# Redesigning a minibinder against a bacterial DUF5666 domain-containing protein

The target was a DUF5666 domain-containing protein from bacteria.

Target sequence: MSALTADKIRLTRGEQSKVQIEAALVTGQTVYVGSLVSWTTSGRVRAADNATGQQFAGVVEEIVNDTNGSISTATGNAAGTVRARIAYGHEVELDVRTAARTFTNLGKTVFADSDDDVTDATGAGTAAVRVRVGQLKQFTLANRSRAFVLLGVFGSTDAT

Starting minibinder: SRELQDAIRELARFPAFRSIRRELEALARDLESSSVEELFDGLRKIMRVGFGIPYGDVAARNQVLRVKQLLNDYILERES

Predicted starting complex, target first:
């Protein structure tokens, strides 16, 4: 499991289908450009992790602070003035956890392992489901450690 | 790649990119001979500077987006 510690520039394709939204960061939450993010009950976003019960919001393209305009890394505040511009509906190249690097996962839904990578494991135990990120479309490296994932569009079957 | 080269050279002329202007000019000049890793390093540098551009500088922000899209597609083409 690997969480981002800095902005990560990711390759994309299919951007003509991209939907962009803007949401405030959860107070105290730090995200980066390239973070996968999930919704919380406050209507703000946080970095996705391997926890269950969260809903995918998208990938962070830009972080905006009302006082400084565009910024790359920021921590949410109580006032909600630190906001992320988030996108989904397009393909983004993501890291793939080792156990998920199998061609049998193509076309299936993959899940957040962190704000950086995806897994085929649905969650801890039998009742809980990790954040569904999107459909696994194509491995991009010979060792299958990276793949395009269609964000927010799910396969008919979850990856195992 | 001529469109990408021109876009990078145009980006290099923006004041916001003064600190890496020589690197951008080299990237445009050496585009076809650069490795995929070198191209991606160039993209990272461009985006790192681009993140600091104020919202009101629409022209600079639009040129960053244009270069990002062209370079992204070029890198994907080279990897396929």
């Amino acid at each position: 499991m690997s969480a981002l510690t800095a902005d990560k520039i990711r390759l994309t394709r299919g951007e003509q289908s991209k939907v962009q939204i803007e949401a405030a960061l959860v107070t105290g939450q730090t995200v980066y450009v390239g973070s996968l993010v999930s919704w919380t009950t406050s209507g703000r976003v946080r970095a996705a992790d391997n926890a269950t019960g969260q809903q995918f919001a998208g990938v962070v393209e830009e972080i905006v602070n009302d006082t400084n305009g565009s910024i790359s890394t920021a921590t949410g505040n109580a006032a909600g003035t630190v906001r992320a511009r988030i996108a989904y509906g397009h393909e983004v190249e993501l890291d793939v956890r080792t156990a998920a690097r199998t061609f049998t996962n193509l076309g299936k839904t993959v899940f957040a392992d962190s704000d950086d990578d995806v897994t085929d494991a649905t969650g801890a135990g039998t009742a809980a489901v990790r954040v569904r990120v999107g459909q696994l479309k194509q491995f991009t490296l010979a060792n299958r450690s990276r793949a395009f994932v269609l964000l927010g569009v799910f396969g008919s079957t979850d990856a195992t | 790649s001529r469109e990408l080269q021109d876009a990078i050279r145009e980006l290099a002329r923006f004041p916001a990119f003064r600190s890496i202007r020589r690197e951008l000019e080299a990237l445009a000049r050496d585009l076809e001979s650069s490795s995929v890793e070198e191209l991606f390093d160039g993209l990272r540098k461009i985006m790192r500077v681009g993140f600091g551009i104020p919202y009101g500088d629409v022209a600079a922000r639009n040129q960053v987006l244009r270069v990002k899209q062209l370079l992204n597609d070029y890198i994907l083409e080279r990897e396929s």

All structures and outcomes here are computed predictions, and none was measured in an experiment.

## Mutant 1

Phe51Met and Lys68Glu, made in the starting design as the first reference, were predicted to impair binding severely. The binder's Phe51, in helix 3, had rested against target Asp7, Ile9, Val33 and Ser72, while Lys68, in helix 4, had formed a salt bridge with target Glu15. The mutant had no reliable binding pose. Losing the ring or placing an acid beside Glu15 could each have contributed.

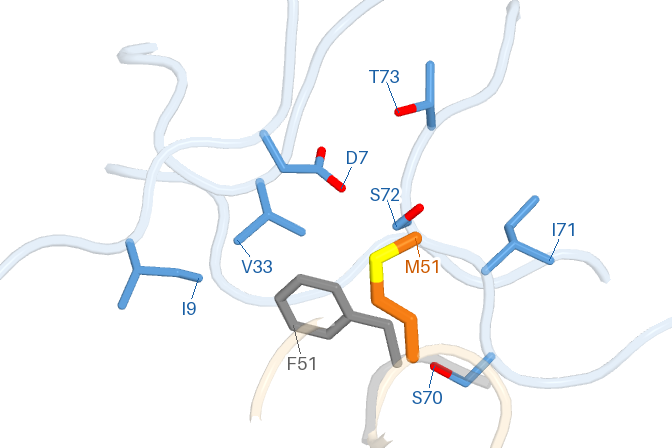
Phe51Met overlaid on the reference pose near target Asp7, Ile9, Val33 and Ser72, with the old side chain gray, the new one orange and target residues blue. Dashes in these pictures mark polar contacts in a single prediction; the text follows the consensus of the predictions, so the two can differ.

## Mutant 2

Phe51Gln with Tyr55Asn was far inferior by the score. Tyr55, in a binder loop, had lain against target Val64, Gly69 and Arg85 and hydrogen-bonded to that arginine. Exchanging two aromatic rings for smaller polar amides probably removed too much packing surface, and the complex could not be modelled with confidence.

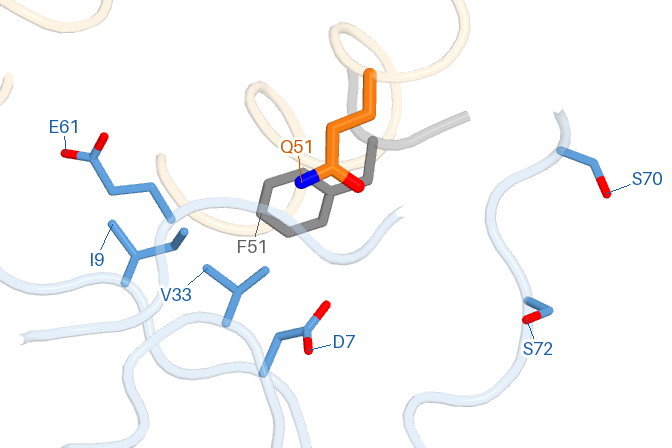
Phe51Gln beside target Asp7, Ile9, Val33 and Ser72.

## Mutant 3

The helix 4 replacements Asn72Ser and Glu79Trp were predicted to be very harmful. Binder Asn72 had touched target Leu11 and hydrogen-bonded to the backbone of Thr12, whereas Glu79 had sat near the like-charged target Glu93. No dependable pose emerged. Serine may have been too short to reach that backbone, or tryptophan too bulky.

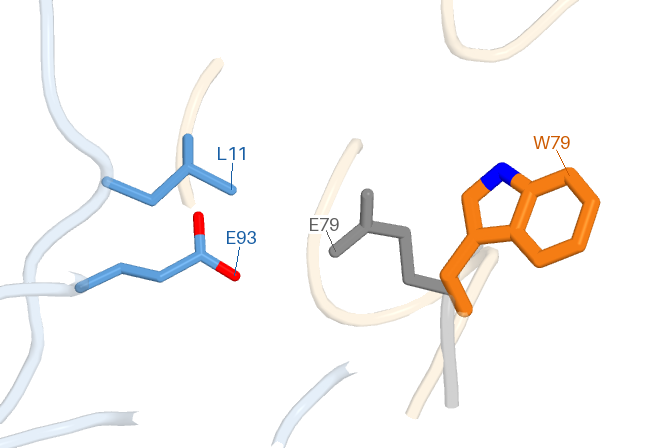
Glu79Trp overlaid on the reference pose, with target Leu11 and Glu93.

## Mutant 4

Phe40Tyr plus Arg61His scored as greatly inferior. Phe40, in helix 3, had covered target Ile9 and Leu11. Arg61, in helix 4, had paired with target Glu62 while lying near the positive Arg85. Tyrosine's hydroxyl may have suited the greasy patch poorly, and histidine is shorter than arginine and mostly neutral, but the uncertain pose left the cause open.

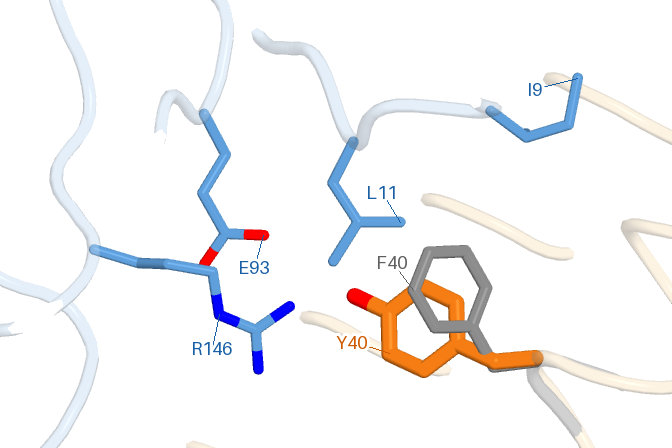
Phe40Tyr overlaid on the reference pose near target Ile9 and Leu11.

## Mutant 5

A large impairment of binding was predicted for Tyr55Met with Arg61His, and again the binder could not be placed reliably. Methionine offered neither a ring to lay against target Val64 and Gly69 nor a hydroxyl for Arg85. Arg61His, shared with mutant 4, was an equally possible cause.

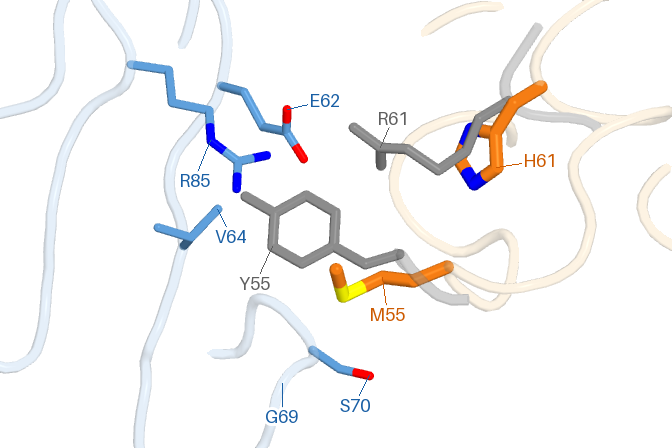
Tyr55Met and Arg61His with target Glu62, Val64, Gly69 and Arg85.

## Mutant 6

Together, Phe40Met, Tyr55Phe and Asn72Lys were predicted to do substantial harm. They altered the binder's packing on target Ile9 and Leu11, removed the hydroxyl available to Arg85, and replaced the amide that had bonded to the Thr12 backbone. With three changes and no trustworthy pose, none could be singled out.

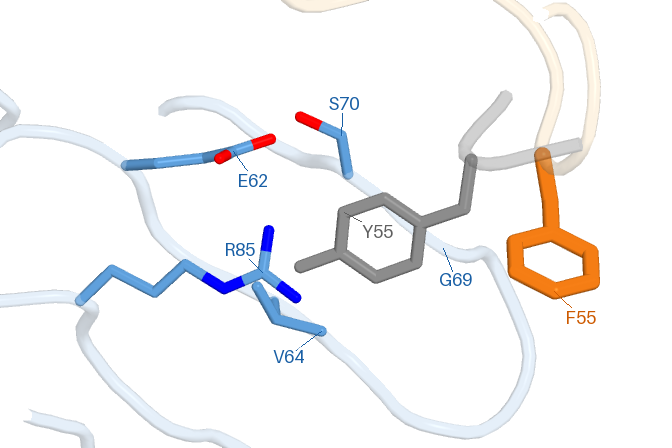
Tyr55Phe overlaid on the reference pose near target Val64, Gly69 and Arg85.

## Mutant 7

Arg61Lys and Glu79Asp were predicted to be harmless, with about the same score as the reference, which was retained. Lysine kept the salt bridge to target Glu62 without crowding Arg85, and the shorter Asp79 no longer approached target Glu93 or made any lasting contact. Easing these like-charge encounters brought no evident gain.

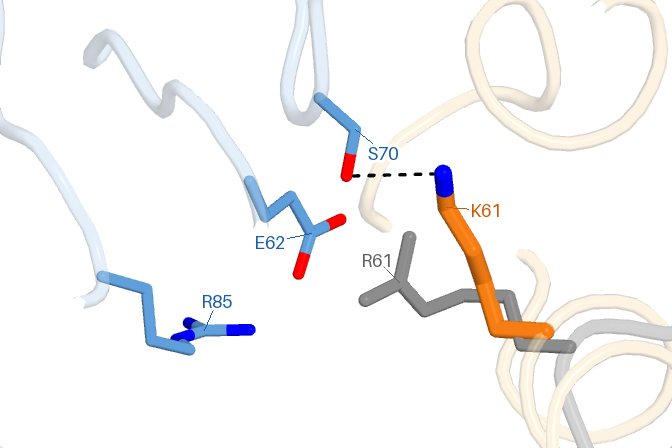
Arg61Lys with target Glu62, Ser70 and Arg85.

## Mutant 8

Gln69Arg and Leu76Ile, both in helix 4, were predicted to improve binding, and this mutant became the reference. Ile76 kept leucine's contacts with target Leu11 and Phe148 and added Arg13. Arg69, like the glutamine before it, only grazed target Glu15. A better fit of the branched isoleucine or attraction between arginine and that glutamate might explain the gain.

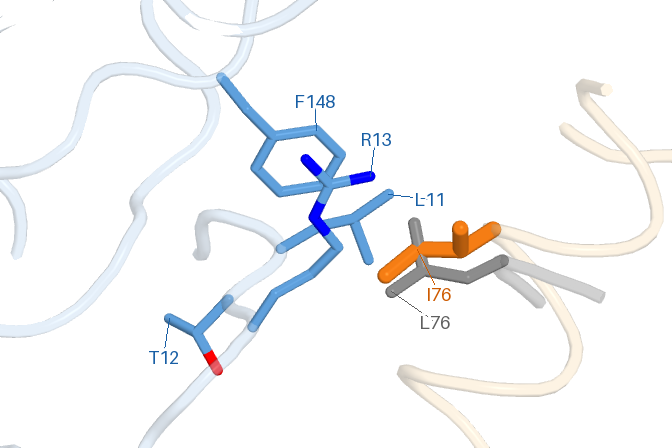
Leu76Ile among target Leu11, Thr12, Arg13 and Phe148.

## Mutant 9

By the score, Leu43Phe with Ile76Arg was far inferior to the new reference, and its pose was unreliable. Leu43, in helix 3, had leaned on target Ile9, where a ring may have been too large. Arg76 put a positive charge where isoleucine had met the hydrophobic Leu11 and Phe148, and close to the target's own Arg13.

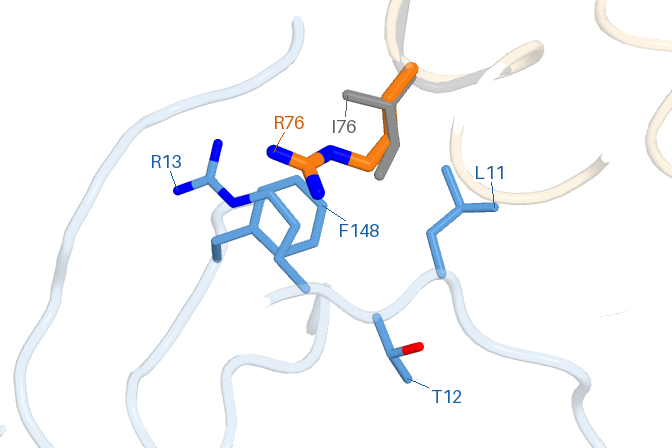
Ile76Arg overlaid on the reference pose near target Leu11, Arg13 and Phe148.

## Mutant 10

Arg61Glu, Asn72Ser and Glu79Val were predicted to impair binding heavily. The first turned target Glu62's salt-bridge partner into a like charge, and the second shortened the side chain that had reached the Thr12 backbone. Either might have outweighed any benefit of removing the acid near target Glu93, though there was no credible pose to inspect.

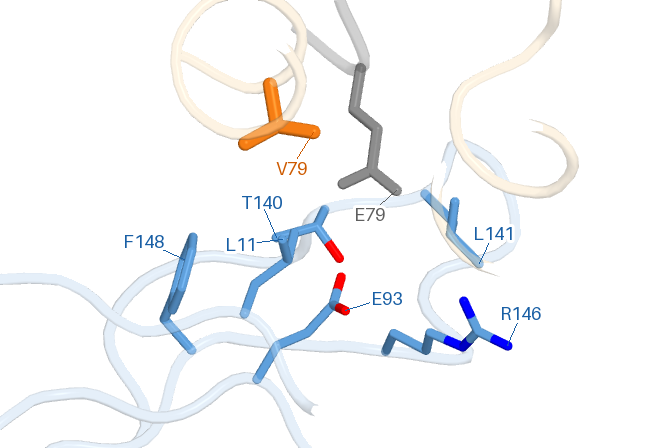
Glu79Val with target Leu11, Glu93, Thr140 and Leu141.

## Mutant 11

Lys68Arg with Glu79Leu was superior by the score and was carried forward as the reference. Lys68 had bonded to target Thr12 and Glu15, while arginine instead hydrogen-bonded to the backbone of target Arg10. Leu79 removed the negative charge near target Glu93 and brushed that residue, Leu11, Thr140 and Leu141. The backbone bond, the nonpolar contact or both may have helped.

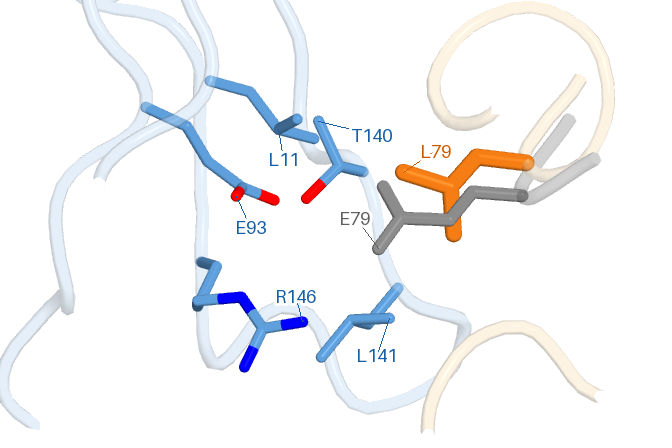
Glu79Leu beside target Leu11, Glu93, Thr140 and Leu141.

## Mutant 12

Glu10Gln, Phe40Met and Arg44Gln were predicted to be helpful, and all three entered the reference. In helix 3, Arg44 had only skimmed target Ile9, but Gln44 nestled against it and hydrogen-bonded to its backbone, a plausible source of the gain. Met40 preserved phenylalanine's contact with target Leu11, suggesting that this replacement had not been the main problem in mutant 6. Binder position 10, in helix 1, made no lasting target contact before or after.

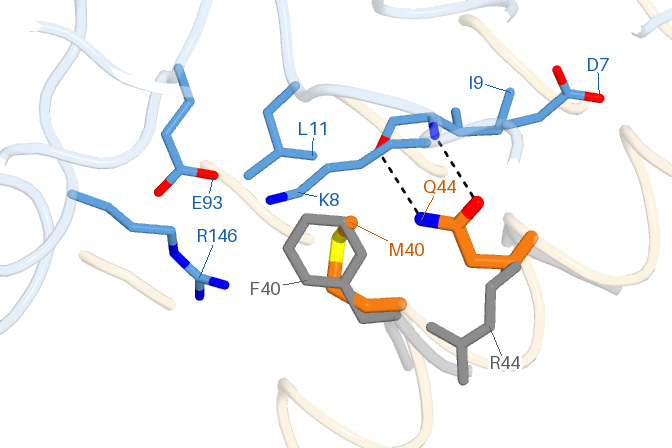
Phe40Met and Arg44Gln with target Asp7, Lys8, Ile9 and Leu11.

## Mutant 13

Predicted binding was greatly impaired by Arg68Trp and Leu79Thr. Tryptophan lost arginine's hydrogen bond to the target Arg10 backbone and made only glancing contact with Ile9, Thr12 and Glu15. Leu79 had settled against target Thr140, which the smaller threonine scarcely reached. Both sites that changed in mutant 11 had thus loosened.

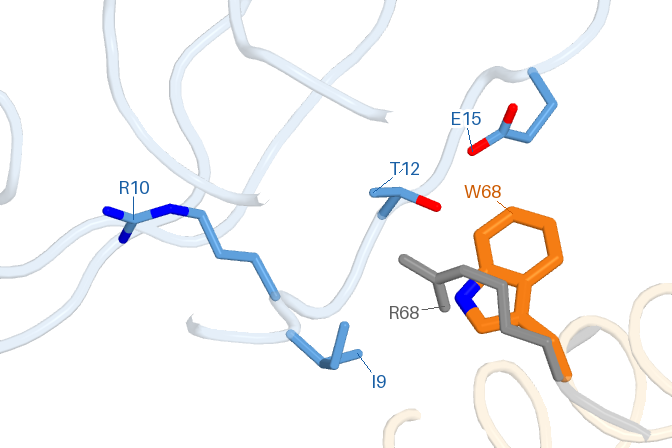
Arg68Trp near target Ile9, Arg10, Thr12 and Glu15.

## Mutant 14

Arg61Gln and Ile75Thr left predicted binding essentially unchanged, so the reference stayed. Gln61 gave up both the salt bridge to target Glu62 and the proximity to Arg85. Thr75, in helix 4, still lay against target Leu11, and binder Gln44 gained a hydrogen bond to the target Asp7 backbone. The salt bridge therefore seemed dispensable here, although the new bond may have compensated.

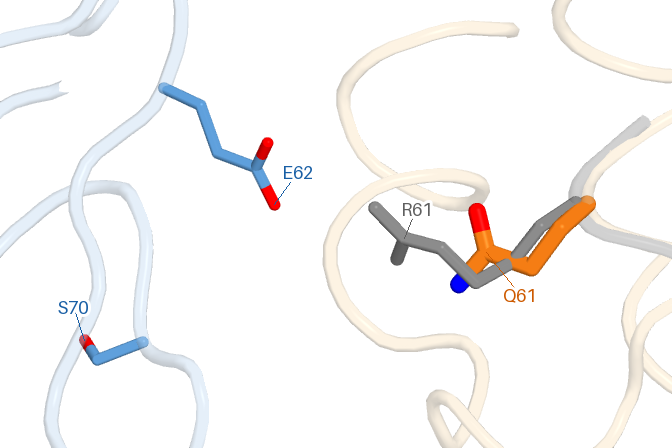
Arg61Gln with target Glu62 and Ser70.

## Mutant 15

The combination of Phe51Arg and Arg69Pro was inferior by the score. Arg51 formed a salt bridge with target Asp7 but abandoned the ring's contacts with Ile9, Val33 and Ser72. In the current reference, Arg69 had hydrogen-bonded to target Thr12 and paired with Glu15. Proline did neither and may also have strained helix 4. Elsewhere, binder Arg61 lost its bridge to Glu62, while Ile76 gained contact with target Arg13. The gains apparently did not cover the losses.

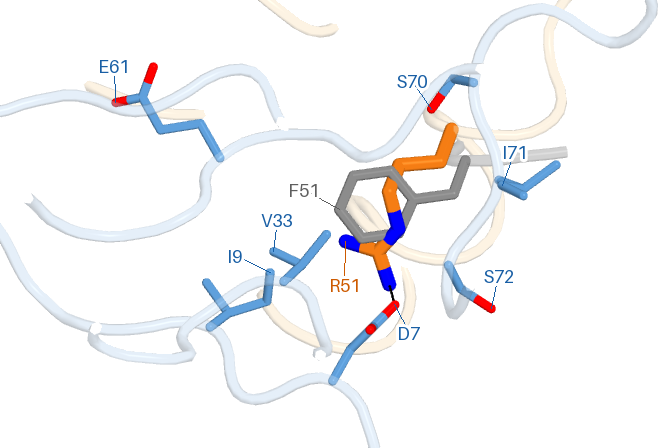
Phe51Arg among target Asp7, Ile9, Val33 and Ser72.

## Mutant 16

Tyr55Phe with Asn72Arg was predicted to be highly harmful and yielded no convincing pose. In this reference, Tyr55 had hydrogen-bonded to target Glu62 and lain across it, Val64, Gly69 and Ser70. Phenylalanine kept the ring but could not make that bond, and arginine was probably too long to mimic Asn72 at the target Thr12 backbone. Their separate effects remained unresolved.

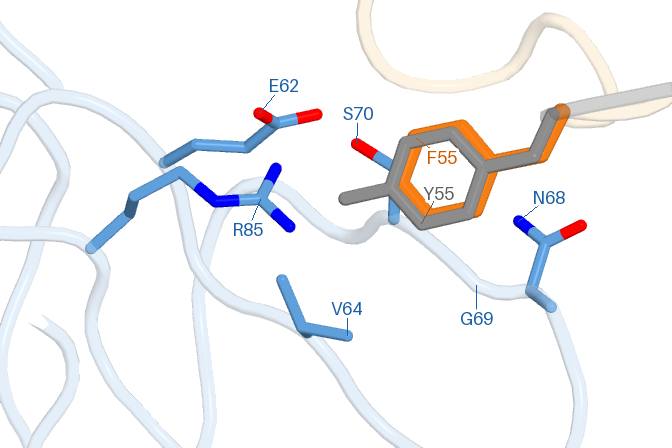
Tyr55Phe overlaid on the reference pose near target Glu62, Val64, Gly69 and Ser70.

## The best design and what the target wants

Mutant 12 was the best overall, far superior to the starting design by the score and with a confidently predicted interface. It carried Glu10Gln, Phe40Met, Arg44Gln, Lys68Arg, Gln69Arg, Leu76Ile and Glu79Leu.

Final sequence: SRELQDAIRQLARFPAFRSIRRELEALARDLESSSVEELMDGLQKIMRVGFGIPYGDVAARNQVLRVRRLLNDYIIERLS

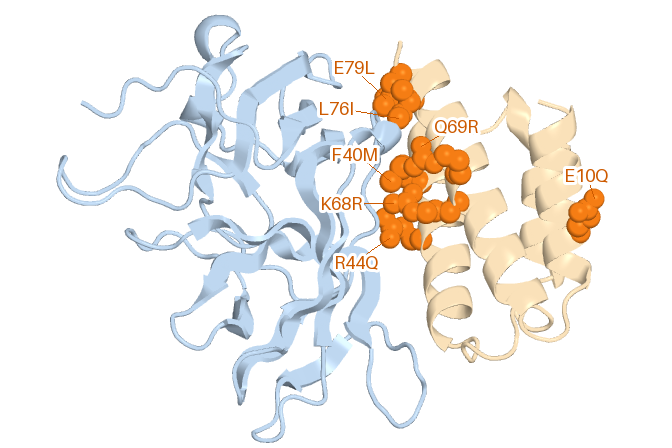
The whole final complex, with the target pale blue, the binder pale orange and side chains that differ from the start as orange spheres.

The predictions favored a binder that covered the target loop around Ile9 and Leu11 with nonpolar side chains. Binder Leu43, Met47 and Phe51 met Ile9, while Met40, Ile75 and Ile76 met Leu11, and Leu79 extended the packing to target Thr140. Position 75 appeared to tolerate threonine.

They also favored polar side chains able to reach that loop's backbone: binder Gln44 to Ile9, Arg68 to Arg10 and Asn72 to Thr12. Binder Arg69 supplied a positive partner for target Glu15, and Tyr55 offered a ring and a hydroxyl to the region around Glu62 and Val64. Position 61 seemed more forgiving, accepting lysine or glutamine.

Every mutant that replaced Phe51, Tyr55 or Asn72 scored as inferior, so the predictions favored keeping all three. They also argued against an acid at binder position 61 or 68, tryptophan at 68 or 79, larger rings at 40 or 43, proline at 69 and arginine at 76. Because every mutant combined replacements, these preferences remain inferences about individual positions.